# Editing a minibinder against Protein enhancer of rudimentary-like

The target is Protein enhancer of rudimentary-like, from Diptera.

Target sequence: MSHTILLVQPGACPQSRTFCDYESLNECMEGVCKSYEDHLKKLYPNKRTIKYEIGQLFDFIDTMRDICCLVYQKTTRTYAPFNKKWIKDKLYVMLRSAS

Starting minibinder sequence: RRFLRNAEMIILWPDLEGGEGLERFRRFFNIPEVINLAYPRTPEERELRREFRRIKRESRSPVETARRARAALERRYPGREFILVRPPLPEDLQ

Computed backbone of the complex, before any changes:
């Protein structure tokens, strides 16, 4: 149970910065996947299903100017920041174990 | 969903990830009140930074440092809802 805040700047414009909070890290990681899936639906609106390899998701994340998350740590009641690499590692683990 | 629920303040620990991390957070969090202890703006904020530095020097571990810093904020801002962002620790990777 870790309240998680995702911070994203998709492009170079500072006004593109946004944040979203989630009740858990897993929900946050699912939200990142959904963002990419929504991007794919916008690019290919006539496709009935969305399929992608994890490398495509990681490439999408790398197109972002900035991405990180803040994860609540109950033992200290503080938030720890985690960078893009950490996010990719968590996505890899999550997607490999979700079958 | 409302940003951070009812948080009234966000406190950013002085630099440990390099300045970009702190500058990034400051730029995202214009509302609610953001206190960036790498660049304190008021005598109160400078005093808080001194207190955090003292806690770090006196504590035996980074976890104790974080706990004591949280407690210090609770004493300084009683009844206020706040978020403390601090450097990541190996234990956070669990």
């Amino acid at each position: 149970m870790s309240h998680t805040i995702l911070l994203v700047q998709p492009g170079a414009c500072p006004q593109s910065r946004t944040f979203c909070d989630y009740e858990s890290l897993n929900e946050c990681m699912e939200g990142v996947c959904k963002s990419y899936e929504d991007h794919l639906k916008k690019l290919y609106p006539n496709k009935r299903t969305i399929k992608y390899e994890i490398g495509q998701l990681f490439d999408f994340i790398d197109t972002m100017r900035d991405i990180c998350c803040l994860v609540y740590q109950k033992t200290t009641r503080t938030y720890a920041p985690f960078n893009k690499k950490w996010i990719k590692d968590k996505l890899y683990v999550m997607l490999r174990s979700a079958s | 969903r409302r940003f951070l629920r009812n948080a009234e303040m966000i406190i950013l620990w002085p630099d440990l990830e390099g300045g970009e991390g702190l500058e990034r957070f400051r730029r995202f969090f214009n509302i609610p009140e953001v206190i960036n202890l790498a660049y304190p703006r008021t005598p109160e904020e400078r005093e808080l930074r001194r207190e955090f530095r003292r806690i770090k020097r006196e504590s035996r571990s980074p976890v104790e440092t974080a706990r004591r810093a949280r407690a210090a904020l609770e004493r300084r801002y009683p009844g206020r809802e706040f978020i403390l962002v601090r450097p990541p620790l190996p234990e956070d990777l669990q």

All structures and binding outcomes here are computed predictions, and none has been measured.

## The binder's helices, third strand and N-terminus

What happens when T65A replaces a threonine in the binder's third helix with alanine?

Prediction: The edit is computed to be favorable, and this candidate becomes the working design. Neither side chain keeps a hold on the target. Farther along the binder, L93 gains contact with target L25 and V71. Alanine generally suits a helix better than threonine does, so the benefit may come from the binder's own fold.

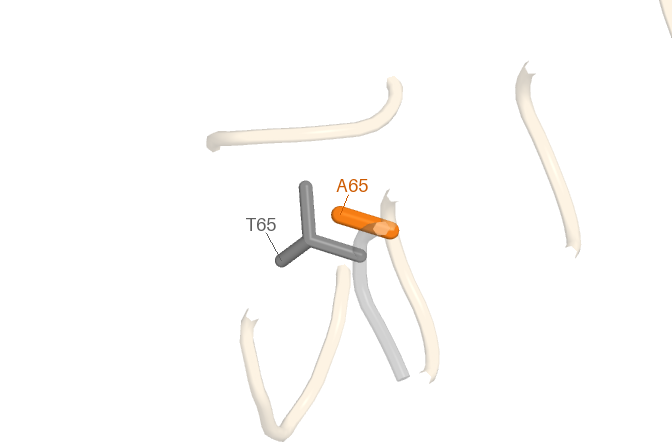
Close-up of T65A with the old side chain in gray and the new one in orange; target residues, blue when shown, are too distant to appear. Each close-up shows one of several predicted models, with close polar atoms joined by dashes; some don't hold up in repeat predictions, and the text doesn't count them.

Does it matter if L84I swaps leucine for its isomer in the binder's third strand?

Prediction: Computed binding goes down, so L84 stays. Both residues rest against target T78 and form a backbone hydrogen bond with target Y79, while binder L93 loses its contacts with target L25 and V71. Isoleucine branches closer to the backbone and might fit differently, but the local contacts do not explain the decline.

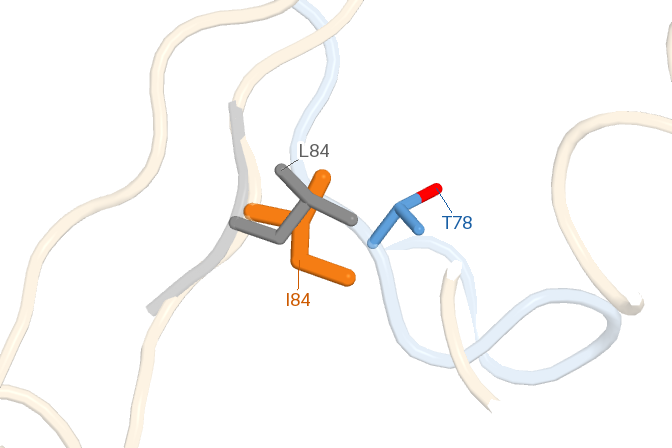
L84I is shown beside target T78.

In the binder's first helix, what comes of trading one positive side chain for another with R24K?

Prediction: The edit is predicted to be tolerated, without a gain, and the working design keeps R24. The arginine forms a salt bridge with target D66. Lysine gives that up and lies against target R17, which is also positive. This looks like a poor trade, so the unchanged outcome suggests that the salt bridge contributes little.

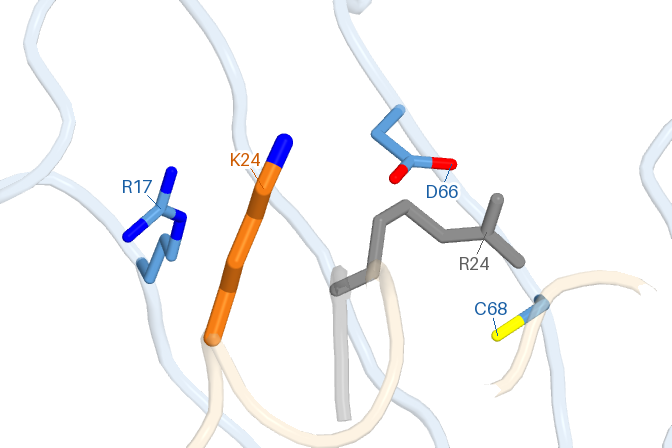
R24K is shown with target R17, D66 and C68.

How does the same exchange fare as R2K, in the binder's N-terminal loop?

Prediction: Computed binding is about the same, and the edit is not carried forward. Arginine and lysine each only graze target D21, so there seems to be little to disturb in this pose. Elsewhere, the hydrogen bond from binder R86 to target T76 disappears at no evident cost.

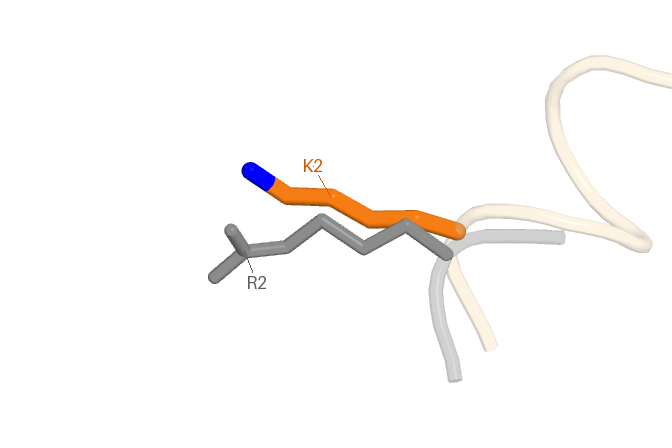
Close-up of R2K, with no target residue near enough to draw.

What if R26A cuts an arginine in the binder's first helix back to alanine?

Prediction: This candidate is expected to be a stronger binder and becomes the working design, retaining T65A. Position 26 has no lasting contact with the target before or after. The binder's N-terminal loop does gain some: R2 lies against target H3 and makes a backbone hydrogen bond to it, and F3 meets target D21. The edit may therefore act indirectly, through the helix or the overall pose.

Meanwhile, binder R86 loses its hydrogen bond to target T76, and binder L93 leaves target L25 and V71. Those contacts appear to be dispensable, which also makes them a doubtful explanation for the earlier outcomes.

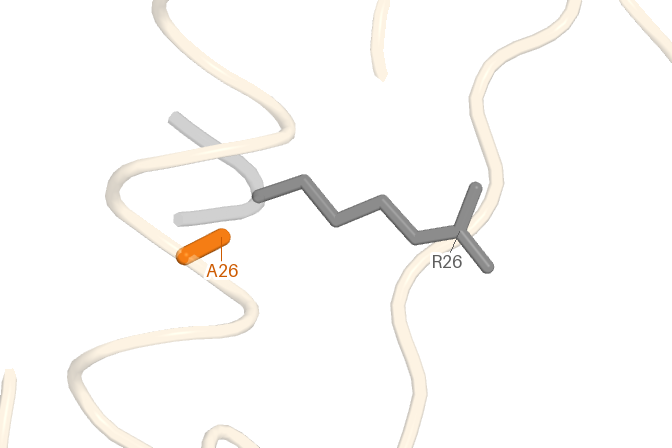
Close-up of R26A, where no target residue is within drawing range.

## Around target P81 and T76

What is the effect of L16E, which puts a negative charge in a binder loop?

Prediction: The edit is predicted to be damaging, and L16 is retained. Leucine brushes target P81, whereas glutamate finds no consistent partner. Binder R2 and F3 lose their contacts with target H3 and D21, although binder R86 regains its hydrogen bond to target T76. A charge may be poorly suited to a spot beside a nonpolar proline ring, but with so light a contact the cause could also be indirect.

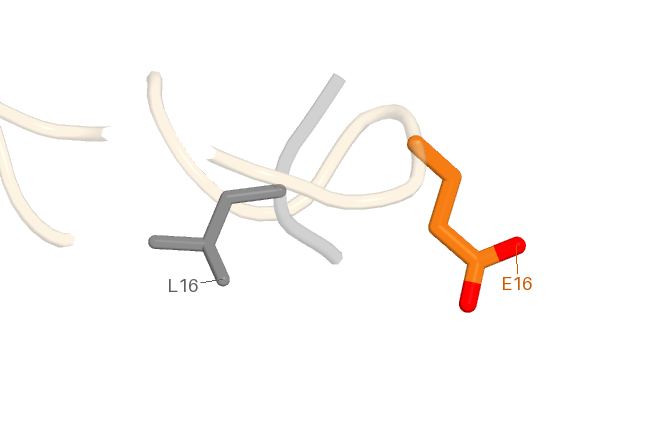
L16E is shown with the old binder laid onto the new pose and no target residue close enough to draw.

What follows when P88A removes a proline ring from the binder's C-terminal loop?

Prediction: The edit is computed to be neutral, so the working design stays as it is. Proline sits against target P81 and F82, while alanine reaches only F82. Binder R2 also stops resting on target H3. A small nonpolar side chain seems sufficient at position 88, even without proline's rigidity.

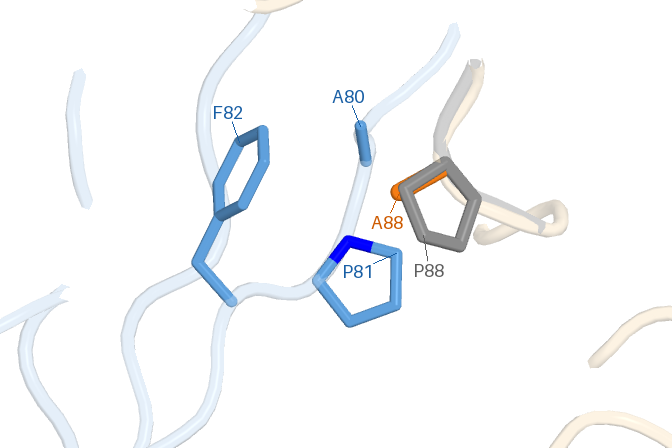
P88A is shown with target A80, P81 and F82.

Does shortening a side chain in the binder's third helix with V63A change anything?

Prediction: Computed binding holds roughly level, and V63 remains. Valine and alanine both make only glancing contact with target T76. Nearby, binder R67 loses its hydrogen bond to the backbone of target T75 with no apparent penalty. Set beside T65A and R26A, this shows that putting alanine in a helix does not automatically improve the prediction.

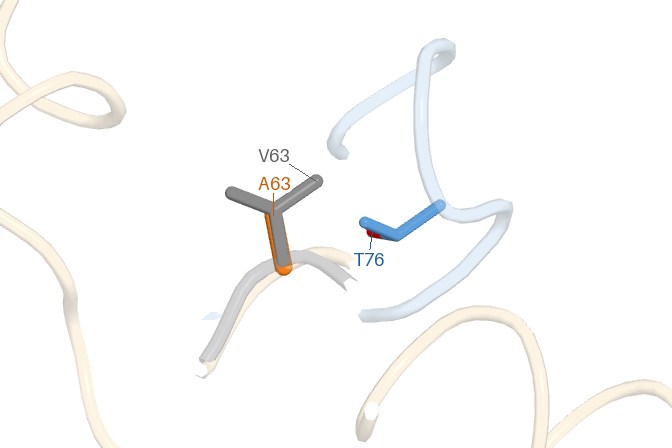
V63A is shown next to target T76.

## The binder's N-terminal loop, near target H3 and D21

With binder R2 now touching target H3, what does the aromatic replacement R2Y do?

Prediction: The candidate is expected to bind about as well as the working design and is not adopted. Tyrosine gives up both the close contact and the backbone hydrogen bond with target H3, and merely skims target D21. The H3 contacts that appeared with R26A are therefore unlikely to explain that edit's benefit on their own.

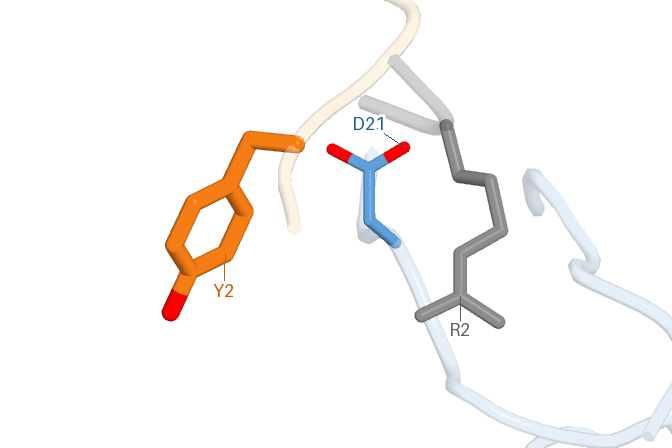
R2Y is shown with target D21, the old binder laid onto the new pose.

One position along, what if F3V exchanges the binder's aromatic ring for a small branched side chain?

Prediction: The edit is predicted to be tolerated, but it brings no advantage and F3 stays. Phenylalanine lies against target D21, which valine hardly reaches. Binder R2 loses its contacts with target H3, and binder L4 loses its backbone hydrogen bond to target D21. An aromatic ring gains little from a charged aspartate, which may be why it can be spared.

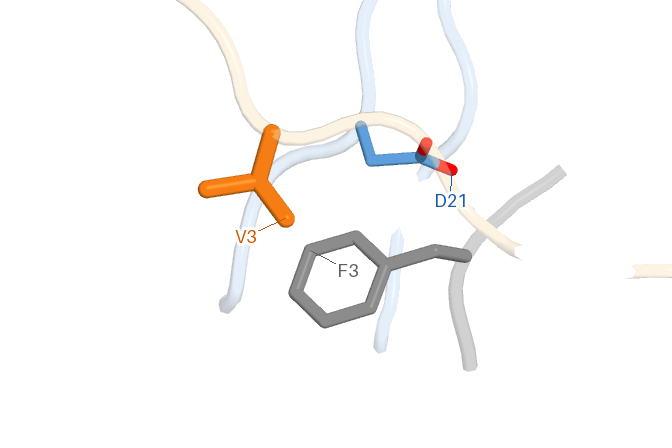
F3V is shown near target D21, with the old binder overlaid on the new pose.

How does the binder respond when R2A removes both length and charge?

Prediction: There is no clear change in computed binding, and R2 is kept. In place of arginine's contacts with target H3, alanine settles against target F19, while binder F3 picks up contact with target H3. The loop seems able to rearrange and exchange one modest contact for another.

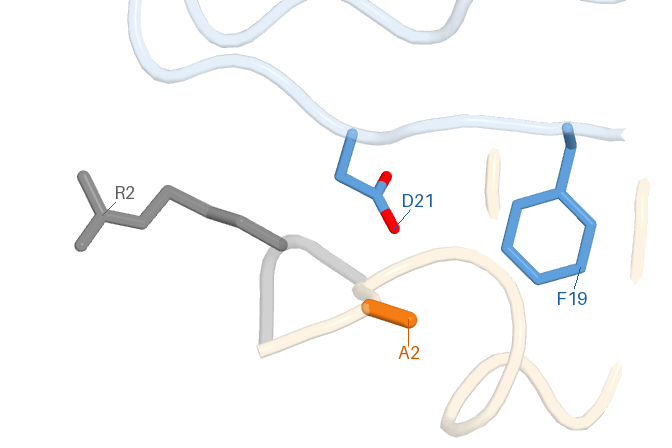
R2A is shown with target F19 and D21, the old binder superimposed on the new pose.

And what of R2M, which offers a long, flexible side chain without the charge?

Prediction: This candidate is neither a better nor a poorer predicted binder, and it is set aside. Methionine trades the contacts with target H3 for a backbone hydrogen bond to target Y79. In this working design, tyrosine, alanine and methionine each find a different partner with much the same result, suggesting that position 2 is only loosely anchored.

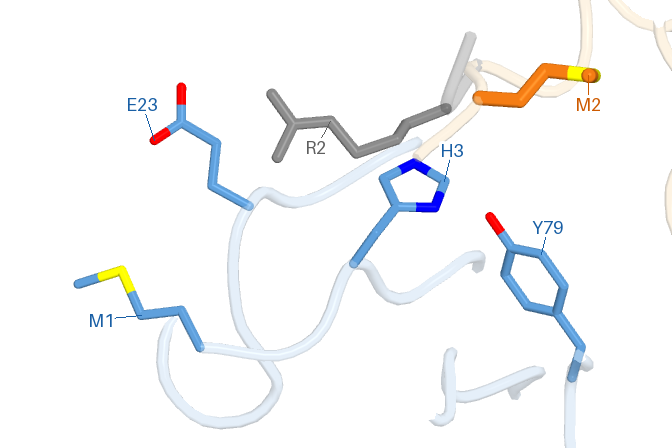
R2M is shown among target M1, H3, E23 and Y79.

## Target T75 to T78 and the sheet around I5 and F19

What happens when R67Y places a tyrosine in the binder's third helix, facing a target loop?

Prediction: The edit is computed to make little difference, so R67 stays. Arginine donates a hydrogen bond to the backbone of target T75, whereas tyrosine leans on target T76. Binder L4 also loses its backbone hydrogen bond to target D21. As with V63A, the bond to target T75 appears to be optional.

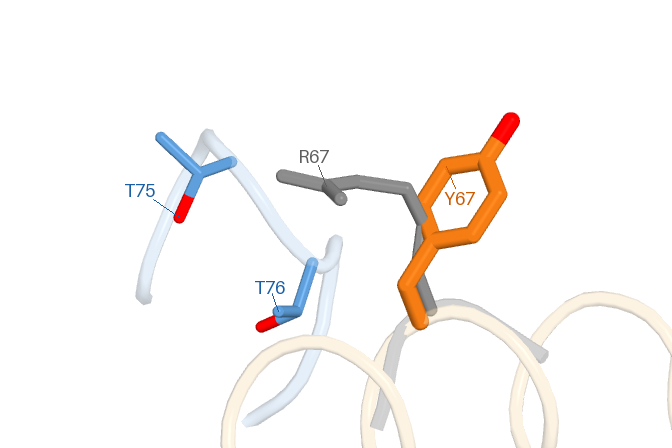
R67Y is shown with target T75 and T76.

What comes of making two edits together, L4F in the binder's N-terminal loop and R70E in its third helix?

Prediction: The pair is predicted to be advantageous, and both edits enter the working design. Binder L4 touches target I5 and F19 and makes a backbone hydrogen bond to target D21. Phenylalanine keeps all of this and also reaches target L7, covering more of the sheet's hydrophobic surface.

Binder R70 hydrogen bonds to the backbone of target R77 and lies against that residue, placing like charges together. Glutamate gives up the backbone bond, forms a salt bridge with target R77, and nestles against both R77 and T78. Elsewhere, binder L22 gains contact with target C68. Wider hydrophobic coverage and better charge pairing are both plausible causes, and this candidate cannot separate them.

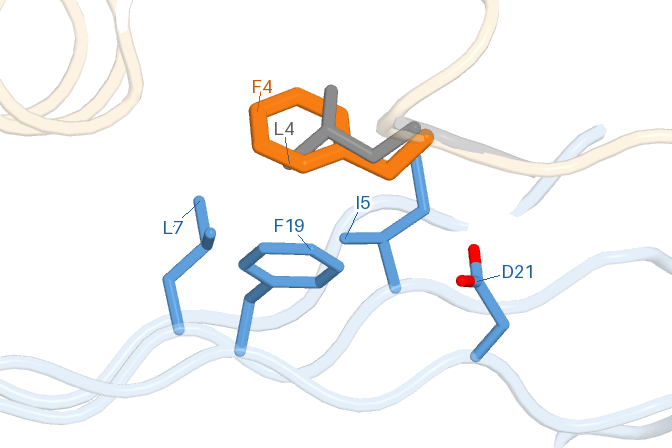
L4F is shown with target I5, L7, F19 and D21.

How does R2Y fare when it is made in this updated working design?

Prediction: This time the candidate is a poorer predicted binder, and R2 is retained. Besides its contacts with target H3, the arginine now lies against target Y72 and hydrogen bonds to target Y79. Tyrosine preserves only the H3 contacts. Binder F29 also leaves target L7, and binder E74 loses its salt bridge to target R77, though binder R5 gains contact with target F19.

A likely reading is that arginine now has more to lose than it did when R2Y was neutral. An edit tolerated in one design needs checking again once its neighbors change.

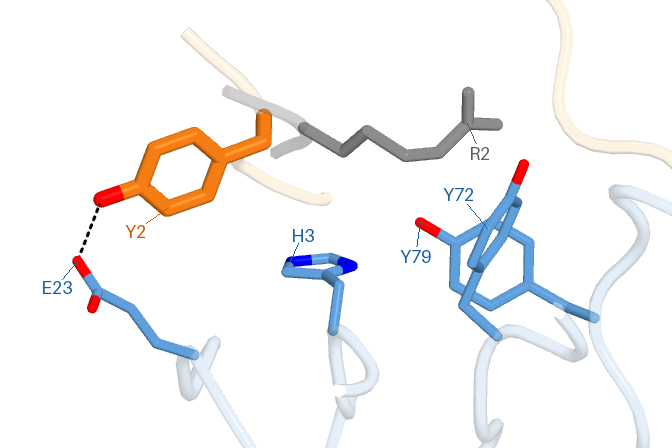
R2Y is shown with target H3, E23, Y72 and Y79.

What if F4V keeps binder position 4 hydrophobic but makes it smaller?

Prediction: The candidate is expected to be a weaker binder, so F4 stays. Valine retains contact with target I5 and F19, keeps the backbone hydrogen bond to target D21 and now rests against that residue, but it falls short of target L7. In the binder's first helix, L22 loses target C68, and F25 loses target Q9 and D66. The ring's reach may help seat both loop and helix. Because the comparison is with valine and not the original leucine, it does not settle how much L4F contributed to the paired edit.

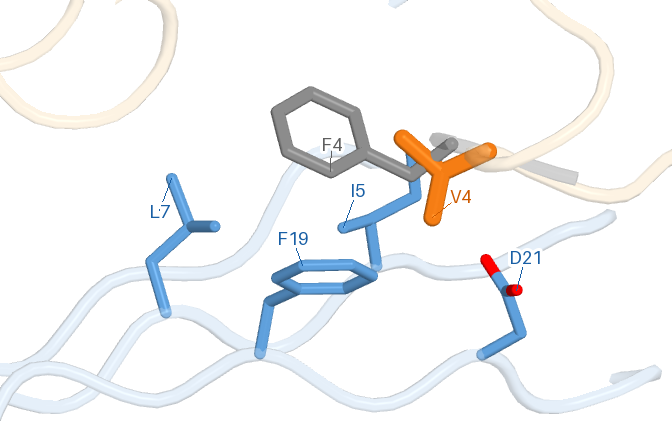
F4V is shown with target I5, L7, F19 and D21.

## The interface as a whole

The best design overall carries T65A, R26A, L4F and R70E. It is a far better predicted binder than the starting design, and its interface is modelled with confidence.

Final sequence: RRFFRNAEMIILWPDLEGGEGLERFARFFNIPEVINLAYPRTPEERELRREFRRIKRESRSPVEAARRAEAALERRYPGREFILVRPPLPEDLQ

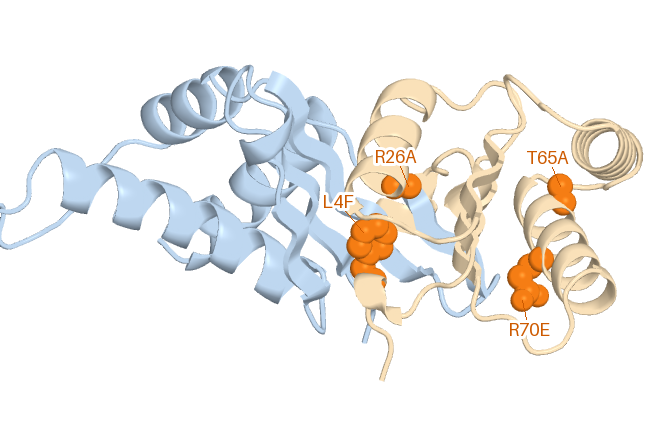
The whole final complex is shown with the target in pale blue, the binder in pale orange and the side chains that differ from the start as orange spheres.

The predictions favor a binder that covers the target's hydrophobic sheet with large nonpolar side chains. Binder F4 spans target I5, L7 and F19, binder F25 and F29 join it around target L7, and binder L22 and V85 meet target L70. Along the target's strand edge, binder L84 and R86 pair backbone to backbone with target Y79, while binder P88 and L93 cover the patch formed by target P81, F82 and W86. Many of these positions were never edited, so their roles are inferred from the modelled structure alone.

Among polar residues, the favored design sets acidic E70 and E74 opposite target R77, and keeps arginine at position 2 where it reaches target Y72 and Y79. Away from the contact surface, the predictions prefer alanine at binder helix positions 26 and 65. They show little preference between the residues tried at binder positions 3, 24, 63, 67 and 88. They argue against valine at binder position 4, glutamate at 16, isoleucine at 84, and tyrosine at 2 once F4 and E70 are in place.